# A nanobody on the strands and loops of fructose-6-phosphate aldolase

On fructose-6-phosphate aldolase from Cytophagales, this nanobody covers a patch of beta strands and their neighbouring loops, where hydrophobic side chains lie among positively charged lysines and arginine.

Target sequence: MYIIKVKGKAKIPNYIQIRDENFVLVAYFRADRPMKNMEKFGLEGKEEALEALILGLPFGKLQKLEL

Starting nanobody: QVQLQESGGGLVQPGSSLRLSCAASGFTFSNYLMHWVRQAPGKGPEWVSIIDQDSDFINYATSVKGRFSISRDNPSKTLYLQMNSLRPEDSAVYYCARDDLNGLFPSPMIRGYDYRGQGTQVTVSS

Every structure and binding outcome here is a prediction, with no affinity measurement behind it. Each design adds substitutions to the current lead, initially the starting nanobody, and is compared with it.

At the start, the binder's CDR2 loop sets I50 and F57 against target F23, while its D52, D54 and D56 form salt bridges with target K61. In the long CDR3 loop, D99 pairs with target R19, and L104, F105 and P106 cover a largely hydrophobic area around target I12 and Y28.

## CDR3 around target I12 and R19

With L104->Q/R111->V/G112->N, predicted affinity falls. In the lead, binder L104 rests against target V6, G8 and I12, and its backbone hydrogen-bonds to Y28, while binder R111 and G112 only graze the target. Polar glutamine may suit the leucine's surroundings poorly, but the variant has no reliable pose to confirm that.

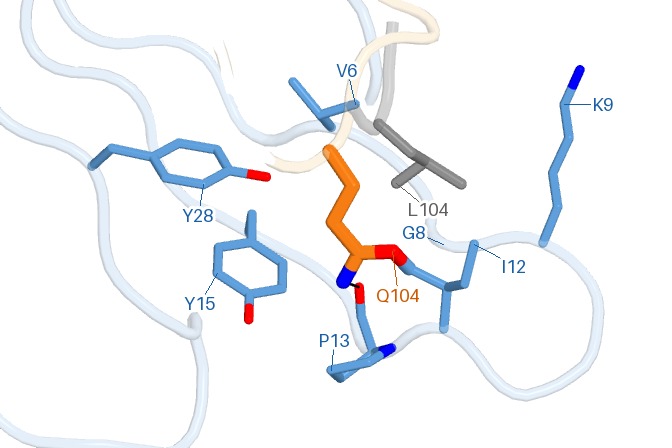
L104->Q near target V6, G8, I12 and Y28, with the old side chain in gray, the new one in orange and target residues in blue. Dashes in these pictures mark polar contacts in a single prediction; a bond that most other predictions lack is treated as absent in the text.

D99->W/L104->Q/G112->F is predicted to impair binding. Besides repeating the glutamine, it removes the negative charge that pairs with target R19 and puts a ring where glycine had no side chain. Any of these could contribute, and the new contacts are uncertain.

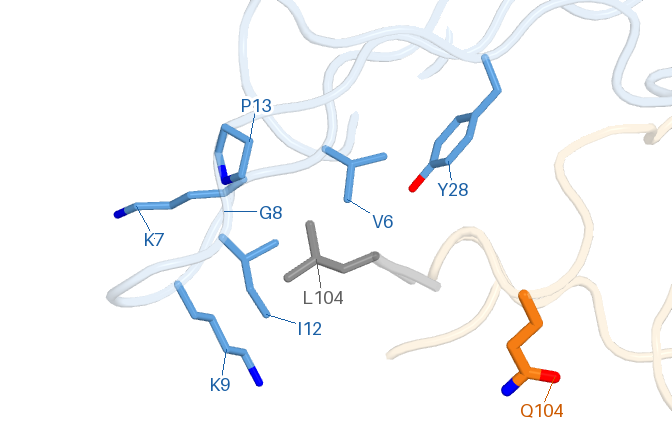
L104->Q overlaid on the lead's pose, beside target V6, G8, I12 and Y28.

F105->Y alone is predicted to be neutral, so the lead stays. The phenylalanine lies against target I12, whereas tyrosine finds no lasting partner. Binder L104 also loses target G8 and I12, while framework residue W47 gains target N22. Some loosening around I12 appears tolerable.

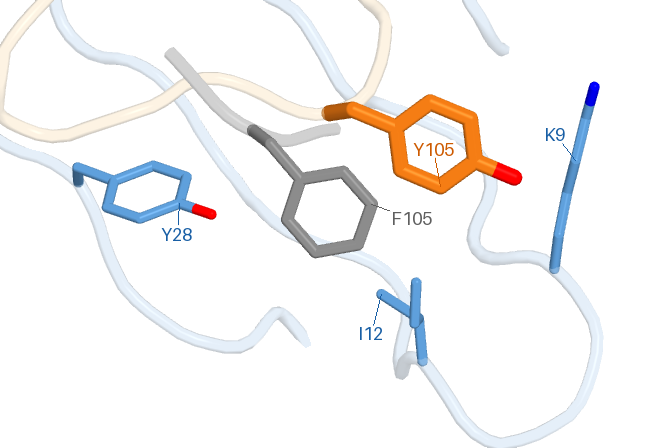
F105->Y with target K9, I12 and Y28.

Predicted affinity falls steeply with I50->Q/D99->Y/P106->L/R111->V. This design alters the binder's packing against target F23, its salt bridge to R19 and the proline resting on L25 and Y28. Disturbing so much at once may explain the drop, though no trustworthy pose shows which change matters most.

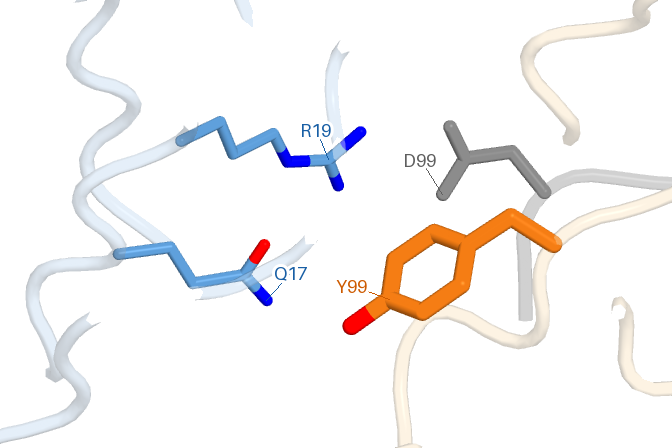
D99->Y superimposed on the lead's pose, near target Q17 and R19.

## CDR2 at target K61 and F23, and CDR3 along the strands

D52->Y makes the nanobody far less likely to bind, by the model. The aspartate forms a salt bridge with target K61, which uncharged tyrosine cannot replace. The effect belongs to this substitution alone, but without a dependable structure, lost charge and added bulk are both plausible causes.

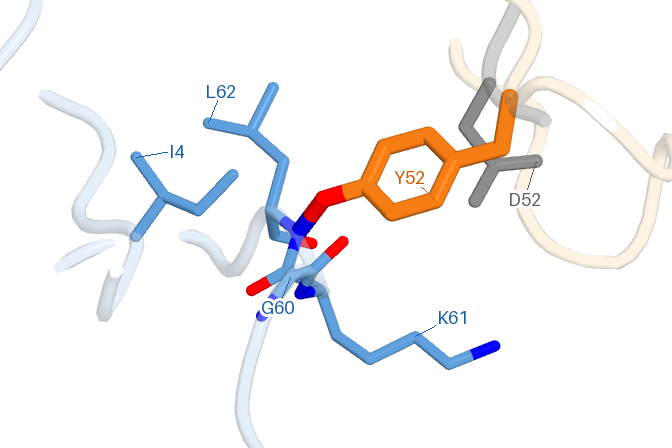
D52->Y beside target G60, K61 and L62.

G103->L/F105->I/R111->D/G112->S is predicted to be strongly deleterious. Of the original residues, only F105 makes substantial contact, with target I12, so the lead's contacts hardly explain so large a loss. Replacing glycines may restrict the shape of CDR3, and position 111 reverses its charge, but the variant's placement is unresolved.

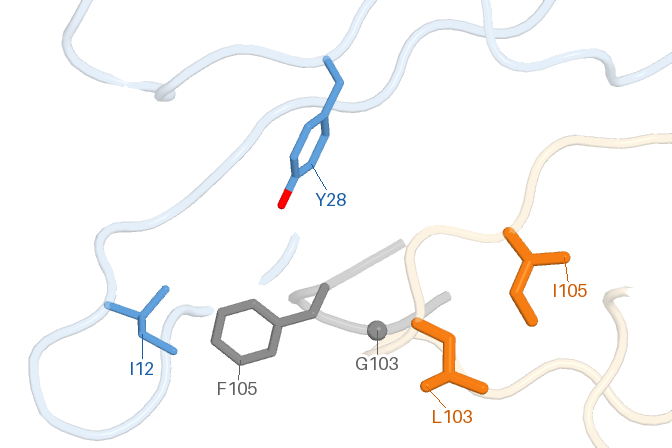
G103->L/F105->I near target I12 and Y28.

For I50->L/N59->G/P106->N/Y113->A, predicted affinity falls. Glycine removes the binder side chain that hydrogen-bonds to target Y2 and, like I50, leans on target F23. Asparagine brings a polar group to the proline's site on target L25 and Y28, while binder Y113 has little contact to lose. Weaker packing is a reasonable guess, as the model settles on no clear pose.

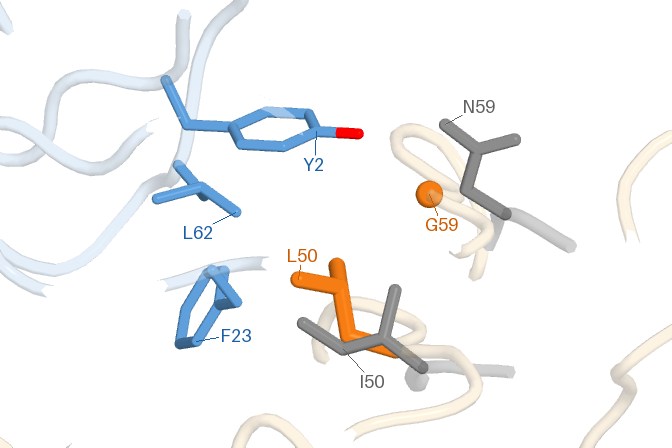
I50->L/N59->G with target Y2, F23 and L62.

The design D54->Y/L101->M/F105->V/P106->A is less likely to bind, by the model. It gives up a charge partner for target K61, changes the leucine against R19 and shrinks the side chains covering I12, L25 and Y28. The smaller residues may cover that surface less well, although their positions are uncertain.

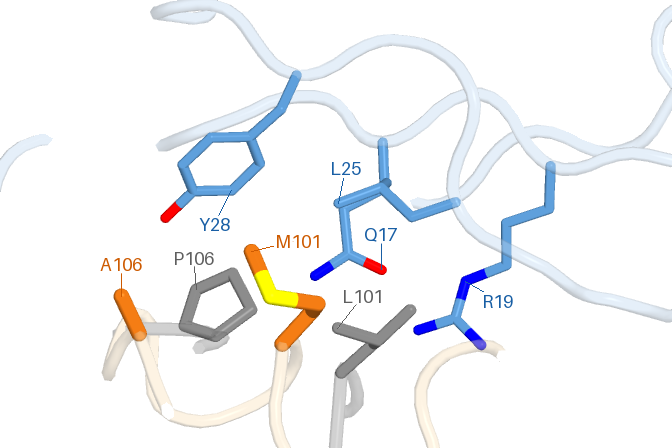
L101->M/P106->A among target Q17, R19, L25 and Y28.

D52->Y/F105->L/R111->S is predicted to impair binding severely. The aspartate facing target K61 is again missing, and no convincing complex emerges. Since D52->Y causes a large drop by itself, this result says little about its companions.

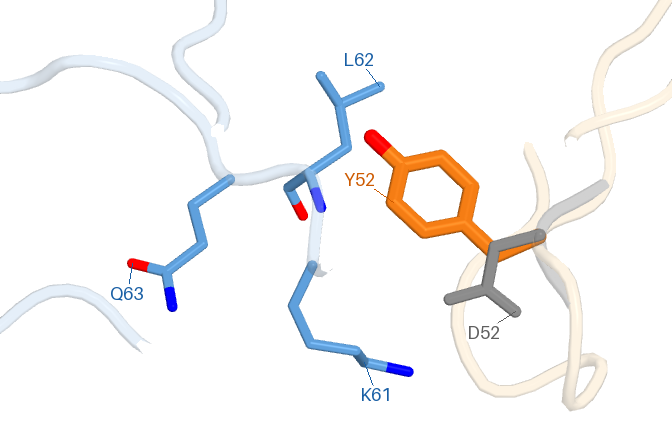
D52->Y placed on the lead's pose, next to target K61, L62 and Q63.

On its own, F57->K is predicted to be deleterious. The binder's phenylalanine nestles among target Y2, F23 and L62. Lysine cannot be placed with confidence, but it probably fits this hydrophobic cluster poorly, and it would bring positive charge near target K64.

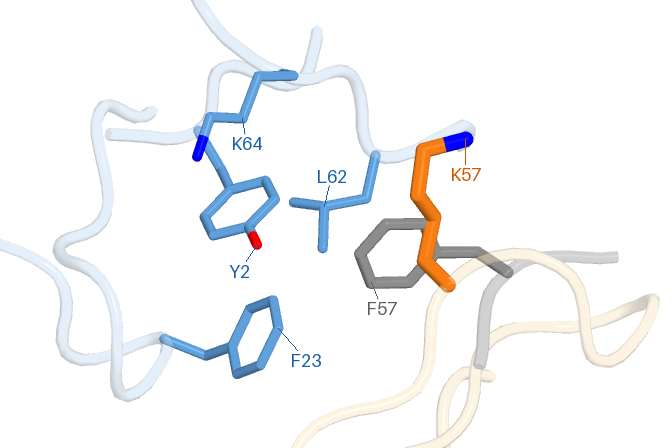
F57->K amid target Y2, F23, L62 and K64.

I50->L/L101->F/L104->Y lowers predicted affinity. The original residues contact target F23, R19 and the V6, G8 and I12 patch, respectively. The replacements remain largely hydrophobic, which suggests that shape and size matter too, though there is no firm pose in which to look for a clash.

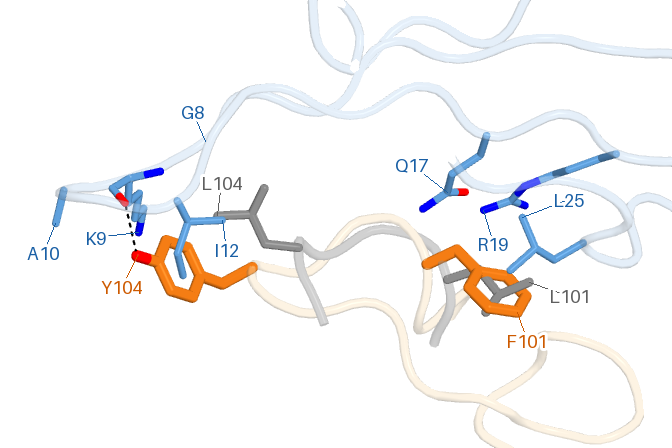
L101->F/L104->Y near target G8, I12, Q17 and R19.

## The strand surface at target I4, V6 and F23

With L101->I/N102->H/I110->Q, predicted affinity rises, and this design becomes the current lead. Where leucine lay against target R19, I101 reaches target I4, V6 and G60, and its backbone hydrogen-bonds to Q17. Binder H102 turns a glancing contact with target V6 into packing, and Q110 brushes target V24 and L25, where isoleucine had no stable contact.

Meanwhile, binder L104 loses target V6 and G8. The new seating of positions 101 and 102 may outweigh that loss, but no substitution can be credited separately.

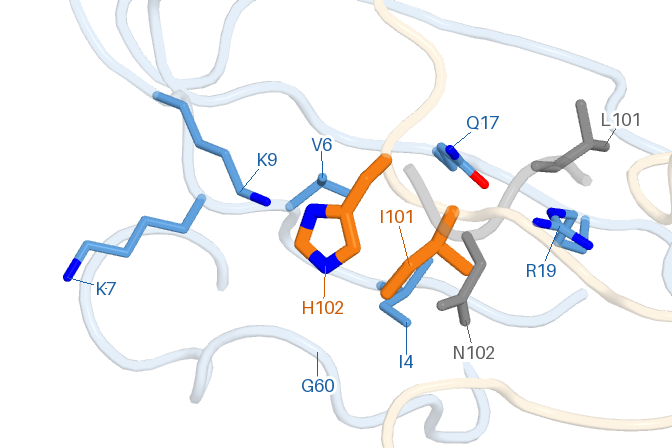
L101->I/N102->H with target I4, V6, Q17, R19 and G60.

I50->G is predicted to improve binding greatly and is carried forward in the lead. Isoleucine presses against target F23, which glycine scarcely reaches, so the gains appear elsewhere. Binder D52 now contacts target L62, binder F57 meets target K64, and binder N59 hydrogen-bonds to the backbone of target E21.

In exchange, N59 lets go of target Y2 and F23, and binder D56 loses its salt bridge to target K61. Removing the side chain may make room for F23 and let CDR2 settle differently. The earlier glutamine and leucine, both tried alongside other substitutions, would not have opened that space.

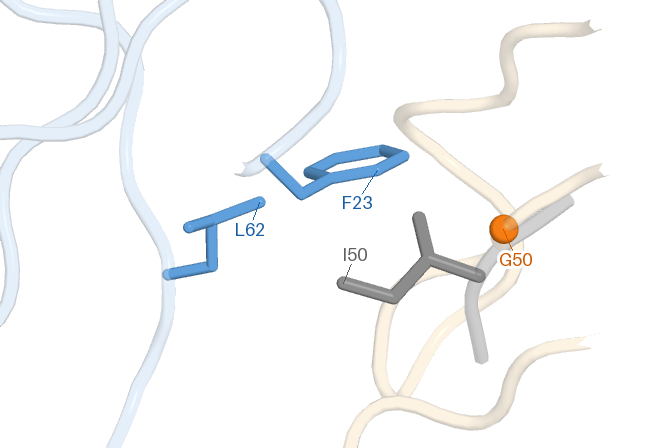
I50->G beside target F23 and L62.

## CDR3 beside target N22 to A27, and at I4

D54->F/G103->S/P108->I/M109->N is predicted to be beneficial, and all four substitutions join the lead. Proline only skimmed target L25, whereas I108 lies against target V26 and A27. Binder N109 gives up methionine's contact with V26 but keeps the backbone hydrogen bond to L25, and binder Q110 now bonds to that backbone too.

Binder F54 trades a salt bridge for a faint contact with target K61, and binder S103 stays peripheral. Closer pairing of CDR3 with the target strand could explain the gain, although the substitutions are only tested together.

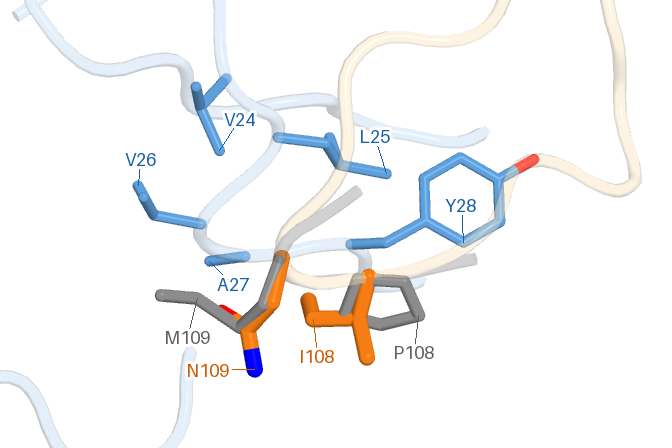
P108->I/M109->N along target V24, L25, V26 and A27.

Predicted affinity falls sharply with R111->G. In the current lead, this arginine lies across target V24 and hydrogen-bonds to the backbone of N22, and glycine does neither. Further away, binder L33 loses target F23, and binder Q53 and N59 lose hydrogen bonds to target L62 and E21, although binder F54 gains packing against K61. The arginine seems to help hold the wider interface in position.

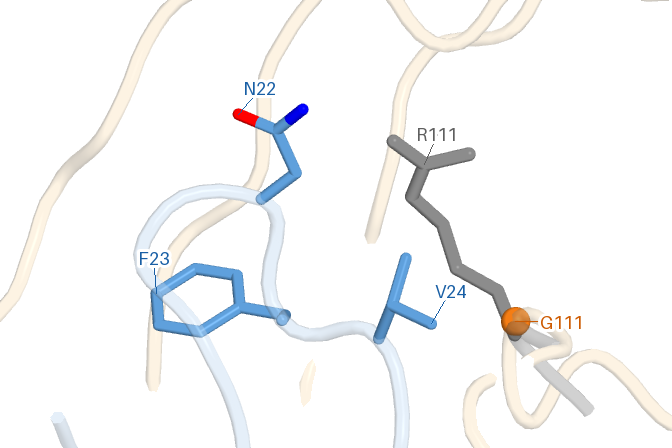
R111->G next to target N22, F23 and V24.

I101->R leaves the nanobody much less likely to bind, by the model. Arginine keeps the backbone hydrogen bond to target Q17 and both touches and hydrogen-bonds to G60, but it loses isoleucine's contact with I4. Binder S103 gains a backbone bond to target Y28, while binder Q53, H102 and L104 lose contacts with target L62, G60 and G8, respectively. New hydrogen bonds apparently do not compensate for putting a long, charged residue at a hydrophobic site.

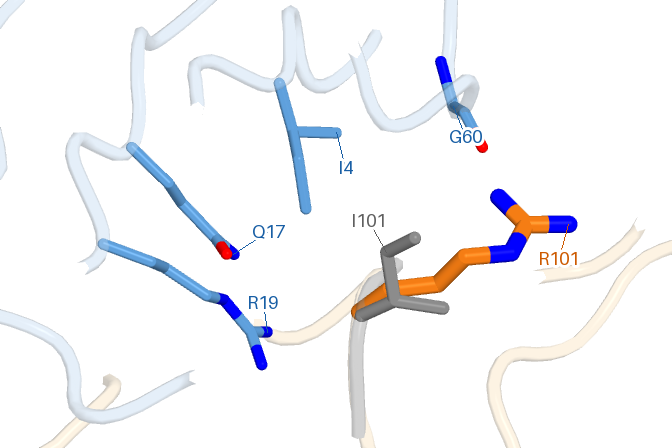
I101->R among target I4, Q17, R19 and G60.

## The whole interface

The best design carries I50->G/D54->F/L101->I/N102->H/G103->S/P108->I/M109->N/I110->Q. Its interface is modelled with confidence, and its predicted affinity is far above that of the start.

Final sequence: QVQLQESGGGLVQPGSSLRLSCAASGFTFSNYLMHWVRQAPGKGPEWVSGIDQFSDFINYATSVKGRFSISRDNPSKTLYLQMNSLRPEDSAVYYCARDDIHSLFPSINQRGYDYRGQGTQVTVSS

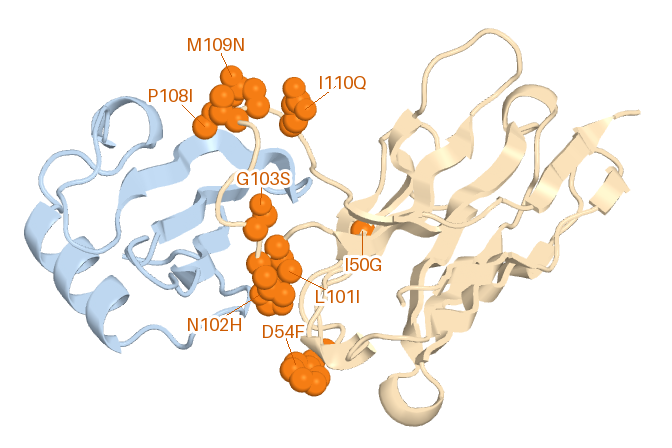
The final complex, with the target in pale blue, the binder in pale orange and side chains that differ from the start as orange spheres.

Around target Y2, F23 and L62, the predictions favor hydrophobic cover with room to settle: glycine at binder position 50, an aromatic ring at 57, and support from L33 and H35. They prefer small, acidic D52 to tyrosine, although in the final model it rests against target L62 and the salt bridges to K61 no longer feature.

In CDR3, they favor a branched hydrophobic residue at 101 against target I4, and arginine at 111 against target V24 and the N22 backbone. With evidence only from combined substitutions, they also favor acidic D99 opposite target R19, nonpolar L104, P106 and I108, and backbone pairing of positions 109 and 110 with target L25.

The clearest things to avoid, by the model, are tyrosine at binder position 52, a positive charge in place of the hydrophobic residue at 57 or 101, and removal of the side chain at 111.